Q: The target is an SRPBCC family protein from Bacillaceae: MIKVNVSVNINKPHQEIFAYIANFENNPKWQGGMLEATFTSDGPLQKGSTYEQVATFLGKKIYTSFEVIQFEKDHLIKINSVESSFPITVTRIVEPKAAGTKVSAIVEGDASKFFKVAKGLLKAMVKHSVTSDYKRLKKLMGN

The starting minibinder is: MSALKKYLIKQKKKYERKLKRLKKSKNKDEKKIKETENLIKQAEAFVEYGTPEQEDIFERMVKNF

The two are predicted to dock like this:
């Protein structure tokens, strides 16, 4: 099991940040290498909503579908991958603070099929990638 | 050699430069030294033994969040 936790502080109201990051079609605007993200379910964002995305890494396109498994407006959204040989869970959390908002990401992956000796490397690379994305989000939203 | 393995060779070199800096520090951080040494060994092992399926897992984990 790989688990990565990253946070940034952004000087905006938590409701504004949540609305932005919960709209997964915005992902290409702040996640490095994200080409497109599109909702595939109908109706308002809620538990059970689905989306698919296309990312690029080292010249390769990576297609992933996600489902929302937990939704708490202006606080937390949790998504699961739905077609992977290894499950990925992502949780995005906003928490109001005295100055701005703490924005957190928790990324969990069942890498049981992964090369055992390199799990630490995978975790380090995932942490670096997620950190870079949330720094970009901070720059985009918080000045 | 795959693009990921070439990329990991470059990452290994970055970790090697970091390790040299950590070992030169007046107040050596032994935990960071050990962690960096382990990352170098893991990059070497993945370059030598990593399979296409394991590369796919790596790439998907890095770019899905």
């Amino acid at each position: 099991m790989i688990k990565v936790n990253v946070s940034v502080n952004i000087n905006k109201p938590h409701q504004e940040i949540f609305a932005y990051i919960a709209n997964f079609e915005n992902n290409p605007k702040w996640q490095g290498g994200m080409l497109e993200a599109t909702f595939t379910s109908d109706g308002p964002l809620q538990k059970g909503s689905t989306y698919e995305q296309v990312a690029t890494f080292l010249g390769k396109k990576i297609y992933t579908s996600f489902e929302v498994i937990q939704f708490e407006k202006d606080h937390l959204i949790k998504i699961n991958s739905v077609e992977s040989s290894f499950p990925i869970t992502v949780t995005r959390i906003v928490e109001p603070k005295a100055a701005g908002t703490k924005v957190s990401a928790i990324v969990e992956g069942d890498a049981s099929k992964f090369f055992k000796v390199a799990k630490g490397l995978l975790k380090a690379m995932v942490k670096h990638s997620v950190t870079s994305d949330y720094k970009r989000l901070k720059k985009l939203m918080g000045n | 050699m795959s693009a990921l393995k070439k990329y990991l060779i470059k990452q290994k070199k970055k970790y090697e430069r970091k390790l040299k800096r950590l070992k030169k520090s007046k107040n050596k951080d032994e935990k960071k030294i050990k962690e960096t040494e382990n990352l170098i060994k893991q990059a070497e092992a993945f370059v030598e033994y990593g399979t296409p399926e394991q590369e796919d897992i790596f790439e998907r984990m890095v770019k899905n969040f």

A: All structures and binding effects here are computed predictions, not measurements.

Q: What does F46V+V62E+N64W do? Binder Phe46 touches target Phe114, Phe115 and Ala118, Val62 hydrogen-bonds through its backbone to target Ser129, and Asn64 bonds to target Gln53 and Thr64.

A: It is expected to hurt, so the start remains the working design. Val46 reaches only Phe115, Glu62 loses the Ser129 bond, and Trp64 loses Gln53. Any of these losses could contribute.

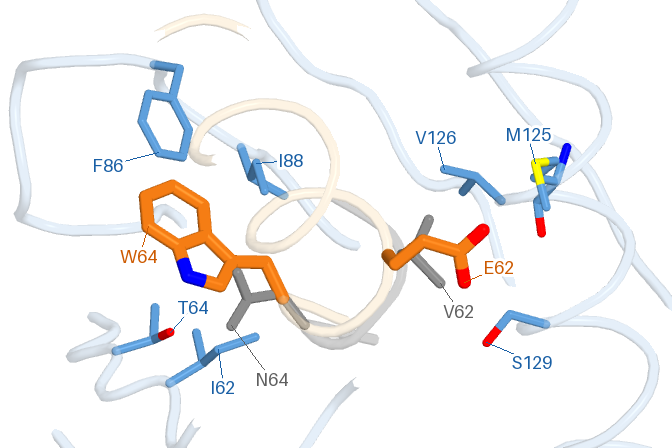
N64W and V62E near target Thr64, Ile88 and Met125, with old side chains gray, new ones orange and target residues blue. Each close-up shows one of several predicted models, with close polar atoms joined by dashes; the text follows the consensus of the predictions, so the two can differ.

Q: And N64G alone, removing the side chain that meets target Gln53, Thr64 and Ile88?

A: This is expected to help and becomes the working design. Gly64 bonds to Gln53 and Thr64 through its backbone. Glycine's flexibility probably lets the binder's tail settle there.

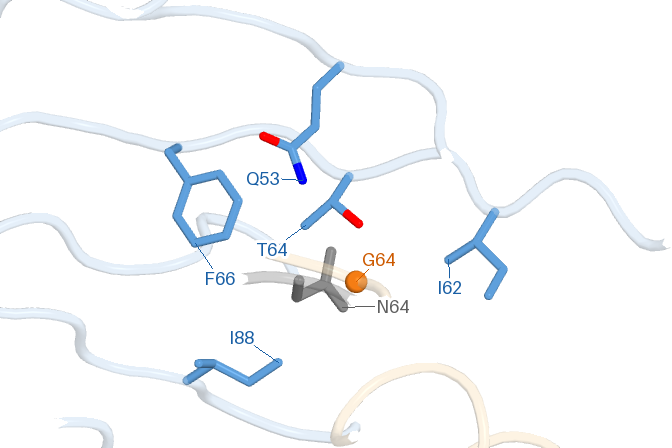
N64G beside target Gln53 and Thr64.

Q: What about Y49A+V62P+K63A? Binder Tyr49 has no steady contact, Val62 bonds to target Ser129, and Lys63 bonds to target Gly32's backbone.

A: The candidate is expected to hurt badly. Both bonds vanish, and Pro62 shifts onto target Thr64 and Ile88. Proline may distort the helix end, though its effect isn't isolated.

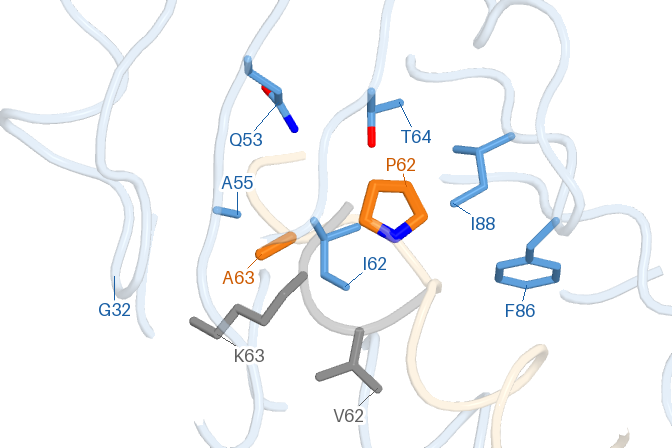
K63A and V62P near target Gly32, Gln53 and Thr64.

Q: How does L4F+A43I+F58I fare? Binder Leu4 touches target Leu58, Ala43 grazes target Leu121, and Phe58 lies against target Leu121, Leu122 and Met125.

A: Together they are expected to hurt. Phe4 adds target Phe57 and Met125, but Ile58 trades Leu121 for Phe114. Isoleucine may fill this hydrophobic patch less well than a ring.

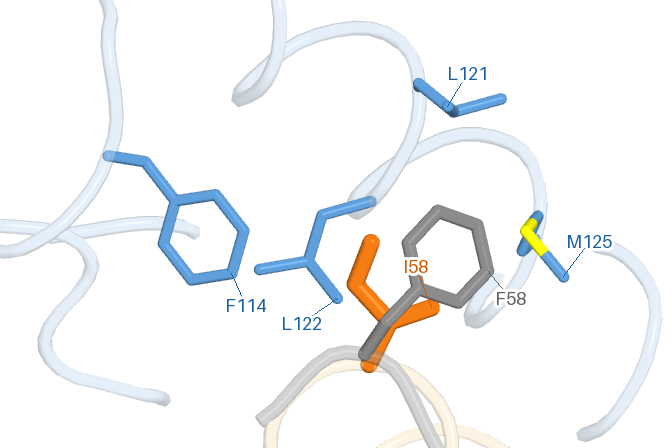
F58I among target Phe114, Leu121, Leu122 and Met125.

Q: Take L39R+Y49H+F58K. Binder Leu39 rests on target Leu121 and Ala124, Tyr49 has no stable partner, and Phe58 covers target Leu121, Leu122 and Met125.

A: It is expected to hurt severely, and no reliable complex emerges. Two charges replacing hydrophobic contacts are a plausible cause.

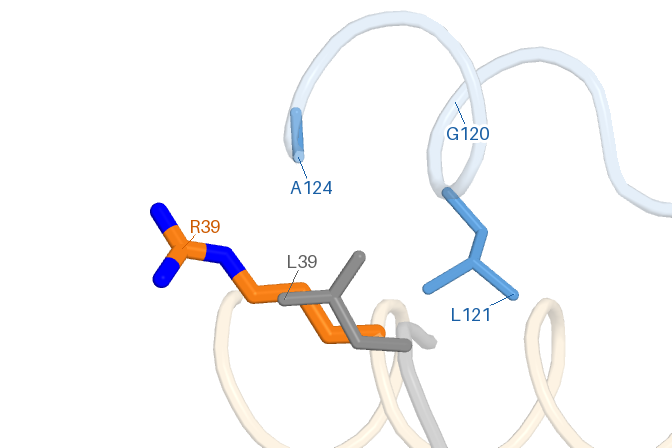
L39R, overlaid on the earlier pose, near target Leu121 and Ala124.

Q: What of E59I+R60L+F65H? Binder Glu59 forms a salt bridge with target Lys60, Arg60 touches target Ile62, and Phe65 contacts a patch including target Ile88, Val90, Val107 and Val130.

A: The set is expected to help and is carried forward. Ile59 meets target Phe57 and Ile62, Leu60 meets target Phe86 and Ile88, and binder Asp56 takes over the salt bridge. His65 keeps Val107 and Val130. The added hydrophobic packing may outweigh its losses, but no edit can be credited alone.

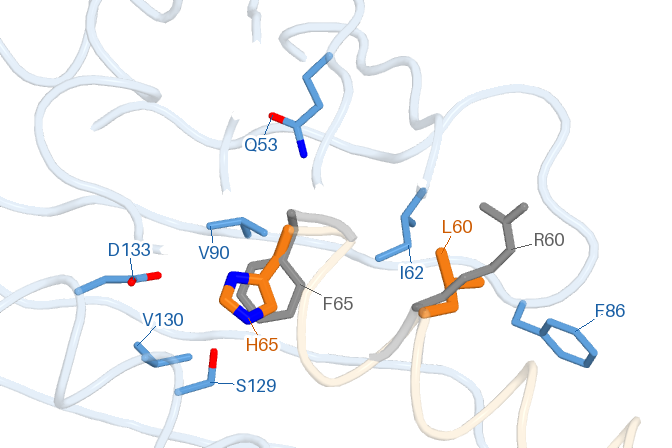
F65H and R60L near target Ile62, Phe86, Val90 and Val130.

Q: And F46L, where the binder's ring touches target Phe114 and Ala118?

A: That is expected to hurt. Leu46 keeps only Phe114. Like valine earlier, it seems too small to span the patch.

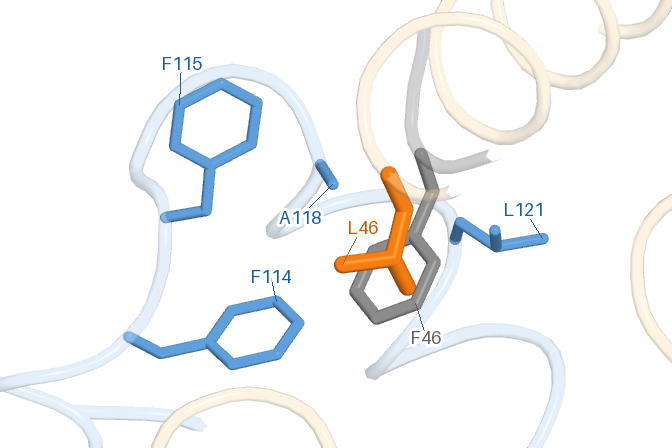
F46L near target Phe114, Phe115 and Ala118.

Q: Binder Ile59 sits against target Phe57 and Ile62. What does I59R do?

A: Arginine is expected to hurt. It keeps both contacts and bonds to Phe57's backbone, but it also lies against target Lys60, where like charges may repel.

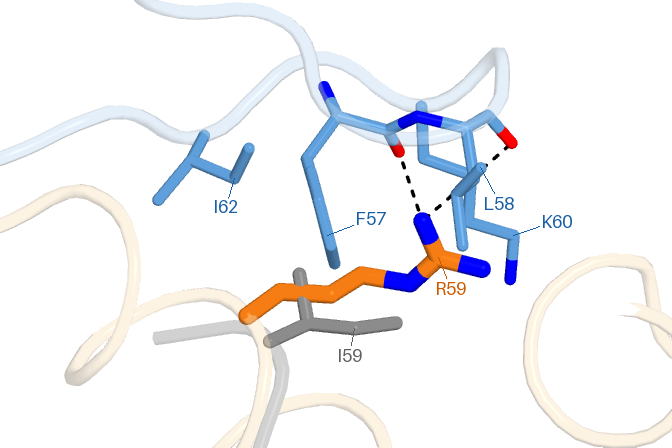
I59R beside target Phe57, Lys60 and Ile62.

Q: Consider Q54F+L60S+H65I. Binder Gln54 bonds to the backbone of target Lys113 and Phe115, Leu60 touches target Phe86 and Ile88, and His65 touches target Val107 and Val130.

A: These are expected to hurt greatly. Phe54 cannot make those bonds, and Ser60 only skims the surface. Ile65 gains target Ile88 and Val90, apparently without compensating.

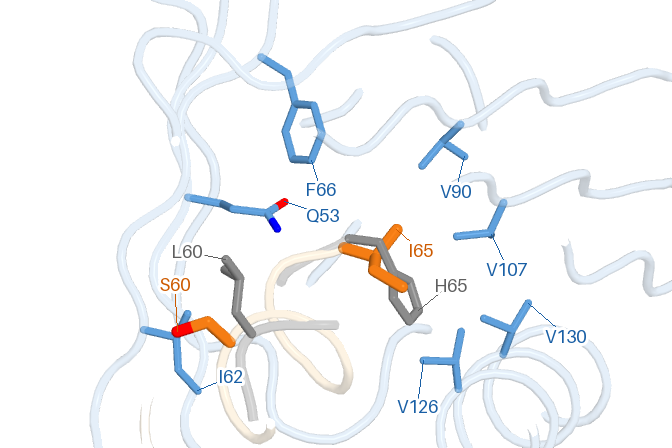
H65I and L60S near target Ile62, Val90 and Val107.

Q: What about Q42E? Binder Gln42 bonds to the backbone of target Gly120 and Leu121.

A: No real change is expected, and Gln42 stays. Glu42 keeps both bonds, probably because either side chain can accept them from backbone amides.

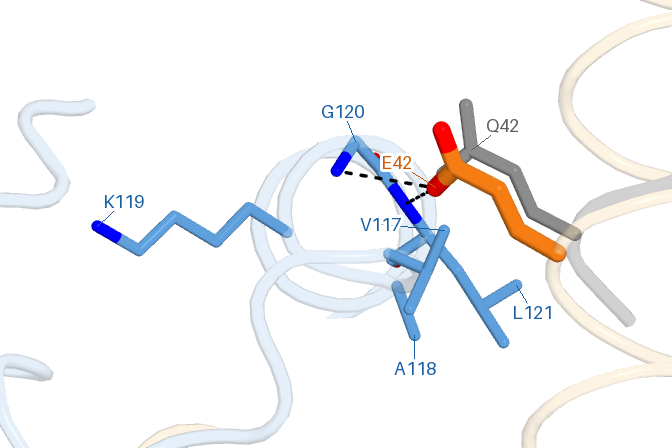
Q42E beside target Gly120 and Leu121.

Q: How about L39F+I57V+K63L? Binder Leu39 meets target Leu121 and Ala124, Ile57 meets target Phe86, Lys113 and Phe114, and Lys63 bonds to target Gly32.

A: This combination is expected to hurt a great deal. Phe39 and Leu63 gain hydrophobic contacts, and Val57 trades Lys113 for Phe115. However, the Gly32 bond disappears, as does binder Gln42's bond to target Gly120. Those polar anchors may matter more than extra packing.

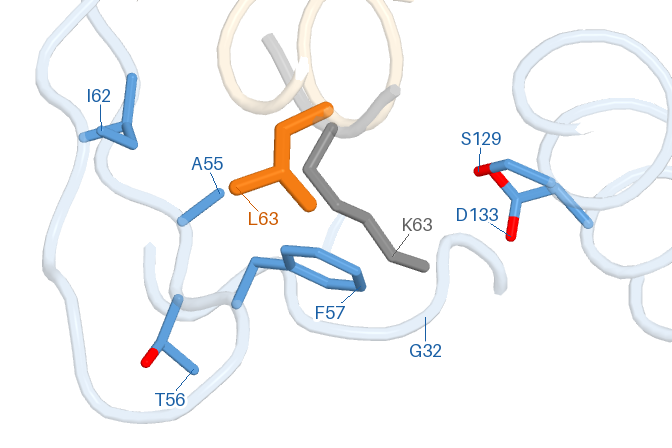
K63L near target Gly32, Ala55 and Phe57.

Q: And A45Q+Q54D+V62M? Binder Ala45 brushes target Phe115 and Val117, Gln54 bonds to target Lys113 and Phe115, and Val62 touches target Phe57 and Met125.

A: They are expected to help, giving a new working design. Gln45 rests on Phe115 and Val117, Asp54 keeps the Phe115 bond, and Met62 also reaches target Val126. Longer side chains at 45 and 62 may fill gaps, though the contributions aren't separated.

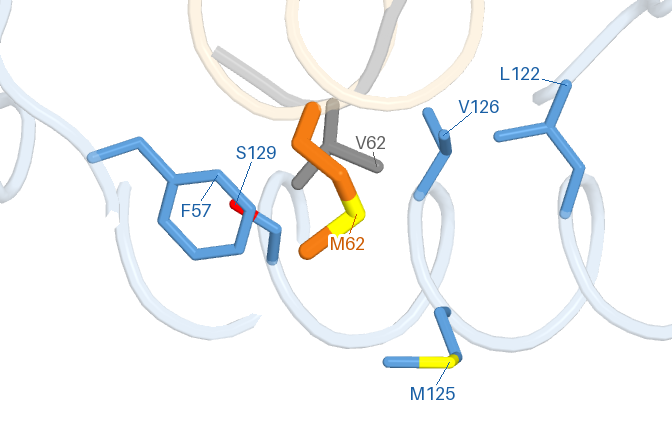
V62M near target Phe57, Met125 and Val126.

Q: What does F58N do? Binder Phe58 contacts target Phe114, Leu121, Leu122 and Met125.

A: This single edit is expected to hurt drastically, leaving no dependable binding arrangement. A small polar side chain probably cannot replace the ring in so hydrophobic a site.

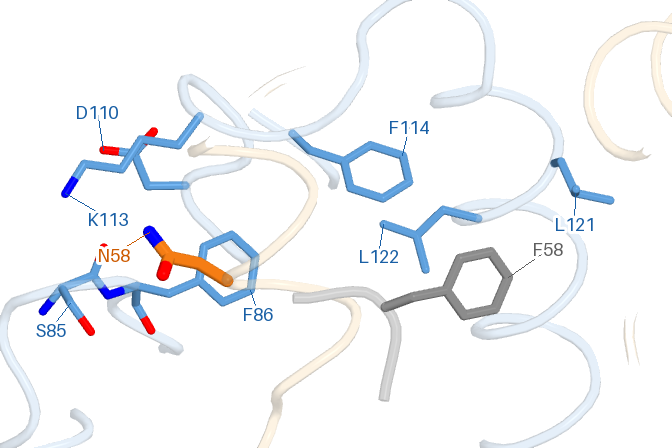
F58N, overlaid on the earlier pose, near target Phe114, Leu121 and Leu122.

Q: Take D54W+M61Y+K63I. Binder Asp54 bonds to target Phe115, Met61 nestles among target Phe86, Ile88, Leu122 and Val126, and Lys63 bonds to target Gly32 and Ser129.

A: The trio is expected to hurt heavily, and the binder cannot be placed with confidence. Crowding at 61 or lost hydrogen bonds could be responsible.

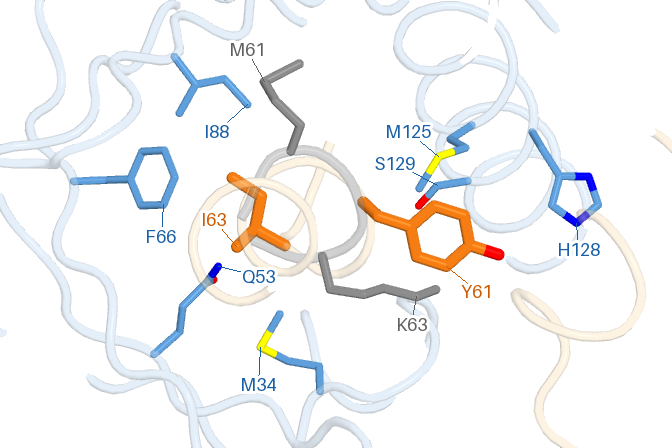
K63I and M61Y near target Gln53, Ile88 and Ser129.

Q: What about I57Y, where the binder touches target Phe86, Lys113 and Phe114?

A: It is expected to be about neutral, so Ile57 stays. Tyr57 bonds to the backbone of target Asp110 and Ala111, while binder Met61 loses target Phe86 and Val126. Gains and losses may cancel.

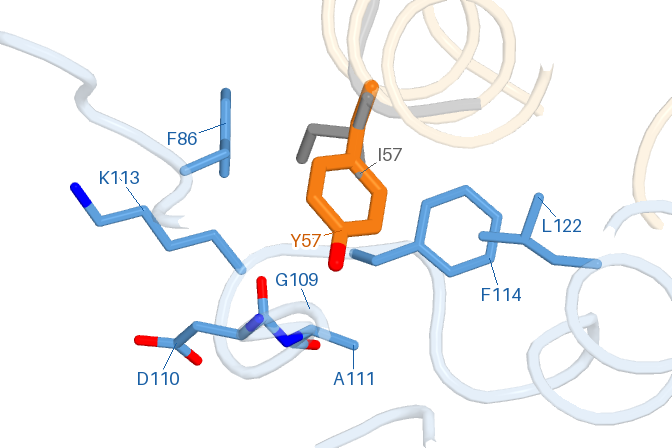
I57Y near target Phe86, Asp110, Ala111 and Phe114.

Q: And F58L+L60I+G64H? Binder Phe58 spans target Phe114, Leu121, Leu122 and Met125, Leu60 meets target Phe86 and Ile88, and Gly64 bonds to target Thr64.

A: These edits are expected to hurt. Leu58 loses Phe114 and Leu121, and Ile60 loses Ile88, though His64 still bonds to Thr64. Thinner hydrophobic packing is a likely reason.

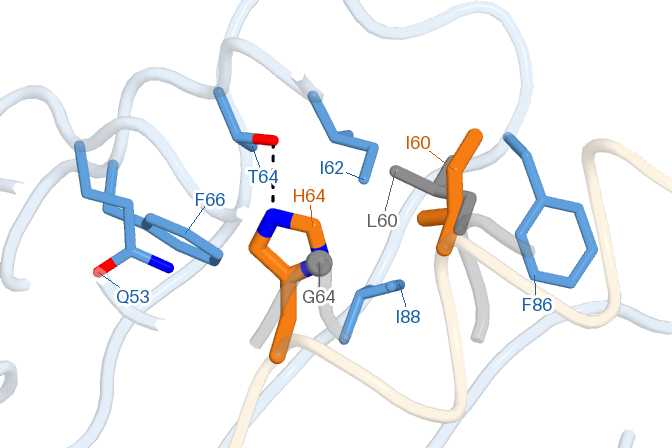
G64H and L60I near target Thr64, Phe86 and Ile88.

Q: Binder Gln45 lies on target Phe115 and Val117. What does Q45K do?

A: Little difference is expected, and it isn't kept. Lys45 makes the same contacts, presumably with its hydrocarbon stem.

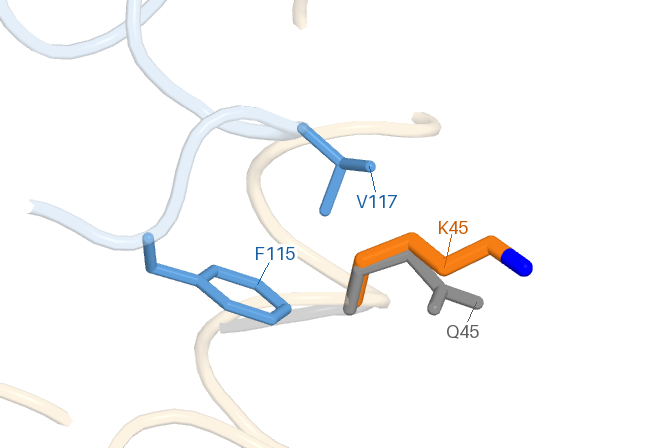
Q45K beside target Phe115 and Val117.

Q: And Q45W, against those same target residues?

A: Predicted binding is about unchanged, so Gln45 remains. Trp45 touches both, while binder Phe46 loses Phe115. The position seems tolerant of varied side chains.

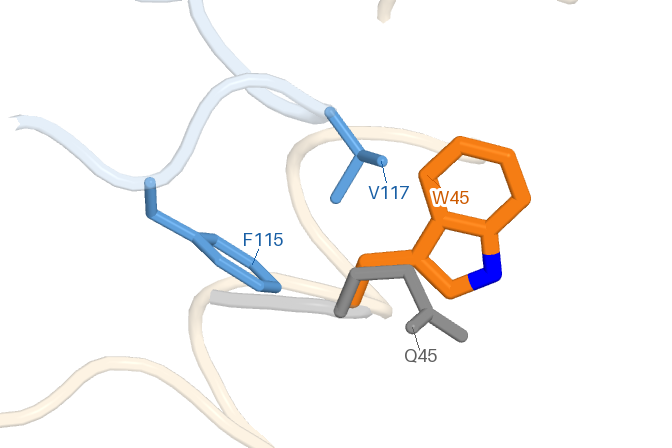
Q45W beside target Phe115 and Val117.

Q: What about L8R? Binder Leu8 contacts target Leu121 and Met125.

A: It is expected to hurt sharply. Arg8 holds no steady target contact, probably because its charge suits this nonpolar surface poorly.

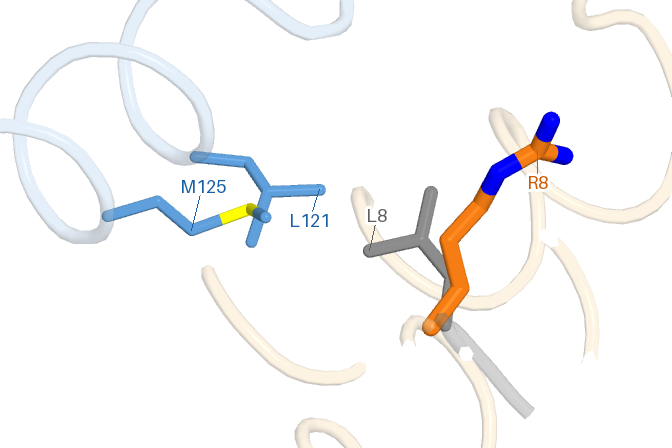
L8R near target Leu121 and Met125.

Q: Which design is best overall?

A: The one carrying A45Q+Q54D+E59I+R60L+V62M+N64G+F65H, predicted to bind far better than the start: MSALKKYLIKQKKKYERKLKRLKKSKNKDEKKIKETENLIKQAEQFVEYGTPEDEDIFILMMKGH

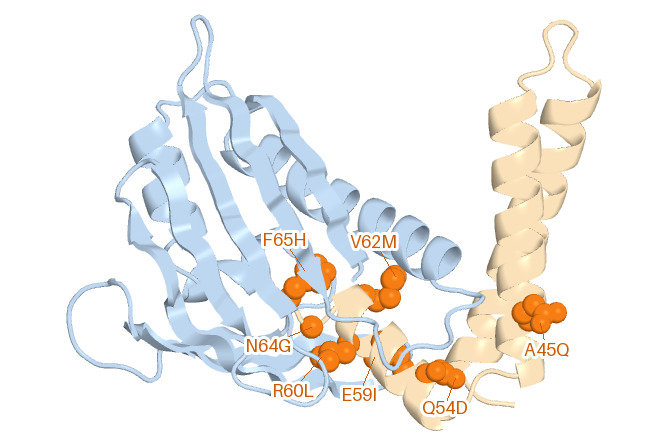
The final complex, with the target pale blue, the binder pale orange and side chains that differ from the start as orange spheres.

Q: What does this target want from a binder?

A: The predictions favor hydrophobic cover over target Phe114, Leu121, Leu122 and Met125. Single edits support binder Phe58 and Leu8 most strongly, followed by Phe46. They also favor isoleucine over arginine at binder position 59, beside target Lys60, and glycine at 64. Binder Leu60, Met61 and Met62 extend the nonpolar surface toward target Phe86, Ile88 and Val126, though their evidence comes from combined edits.

Around that core, the predictions favor hydrogen bonds to the target's backbone, from binder Gln42 (or glutamate), Asp54 and Lys63, with the last two changed only in combinations. Binder position 45 tolerates variety, and 57 accepts tyrosine. They disfavor polar or charged residues in the core, shrinking the rings at 46 and 58, and probably trading the polar anchors for hydrophobic bulk.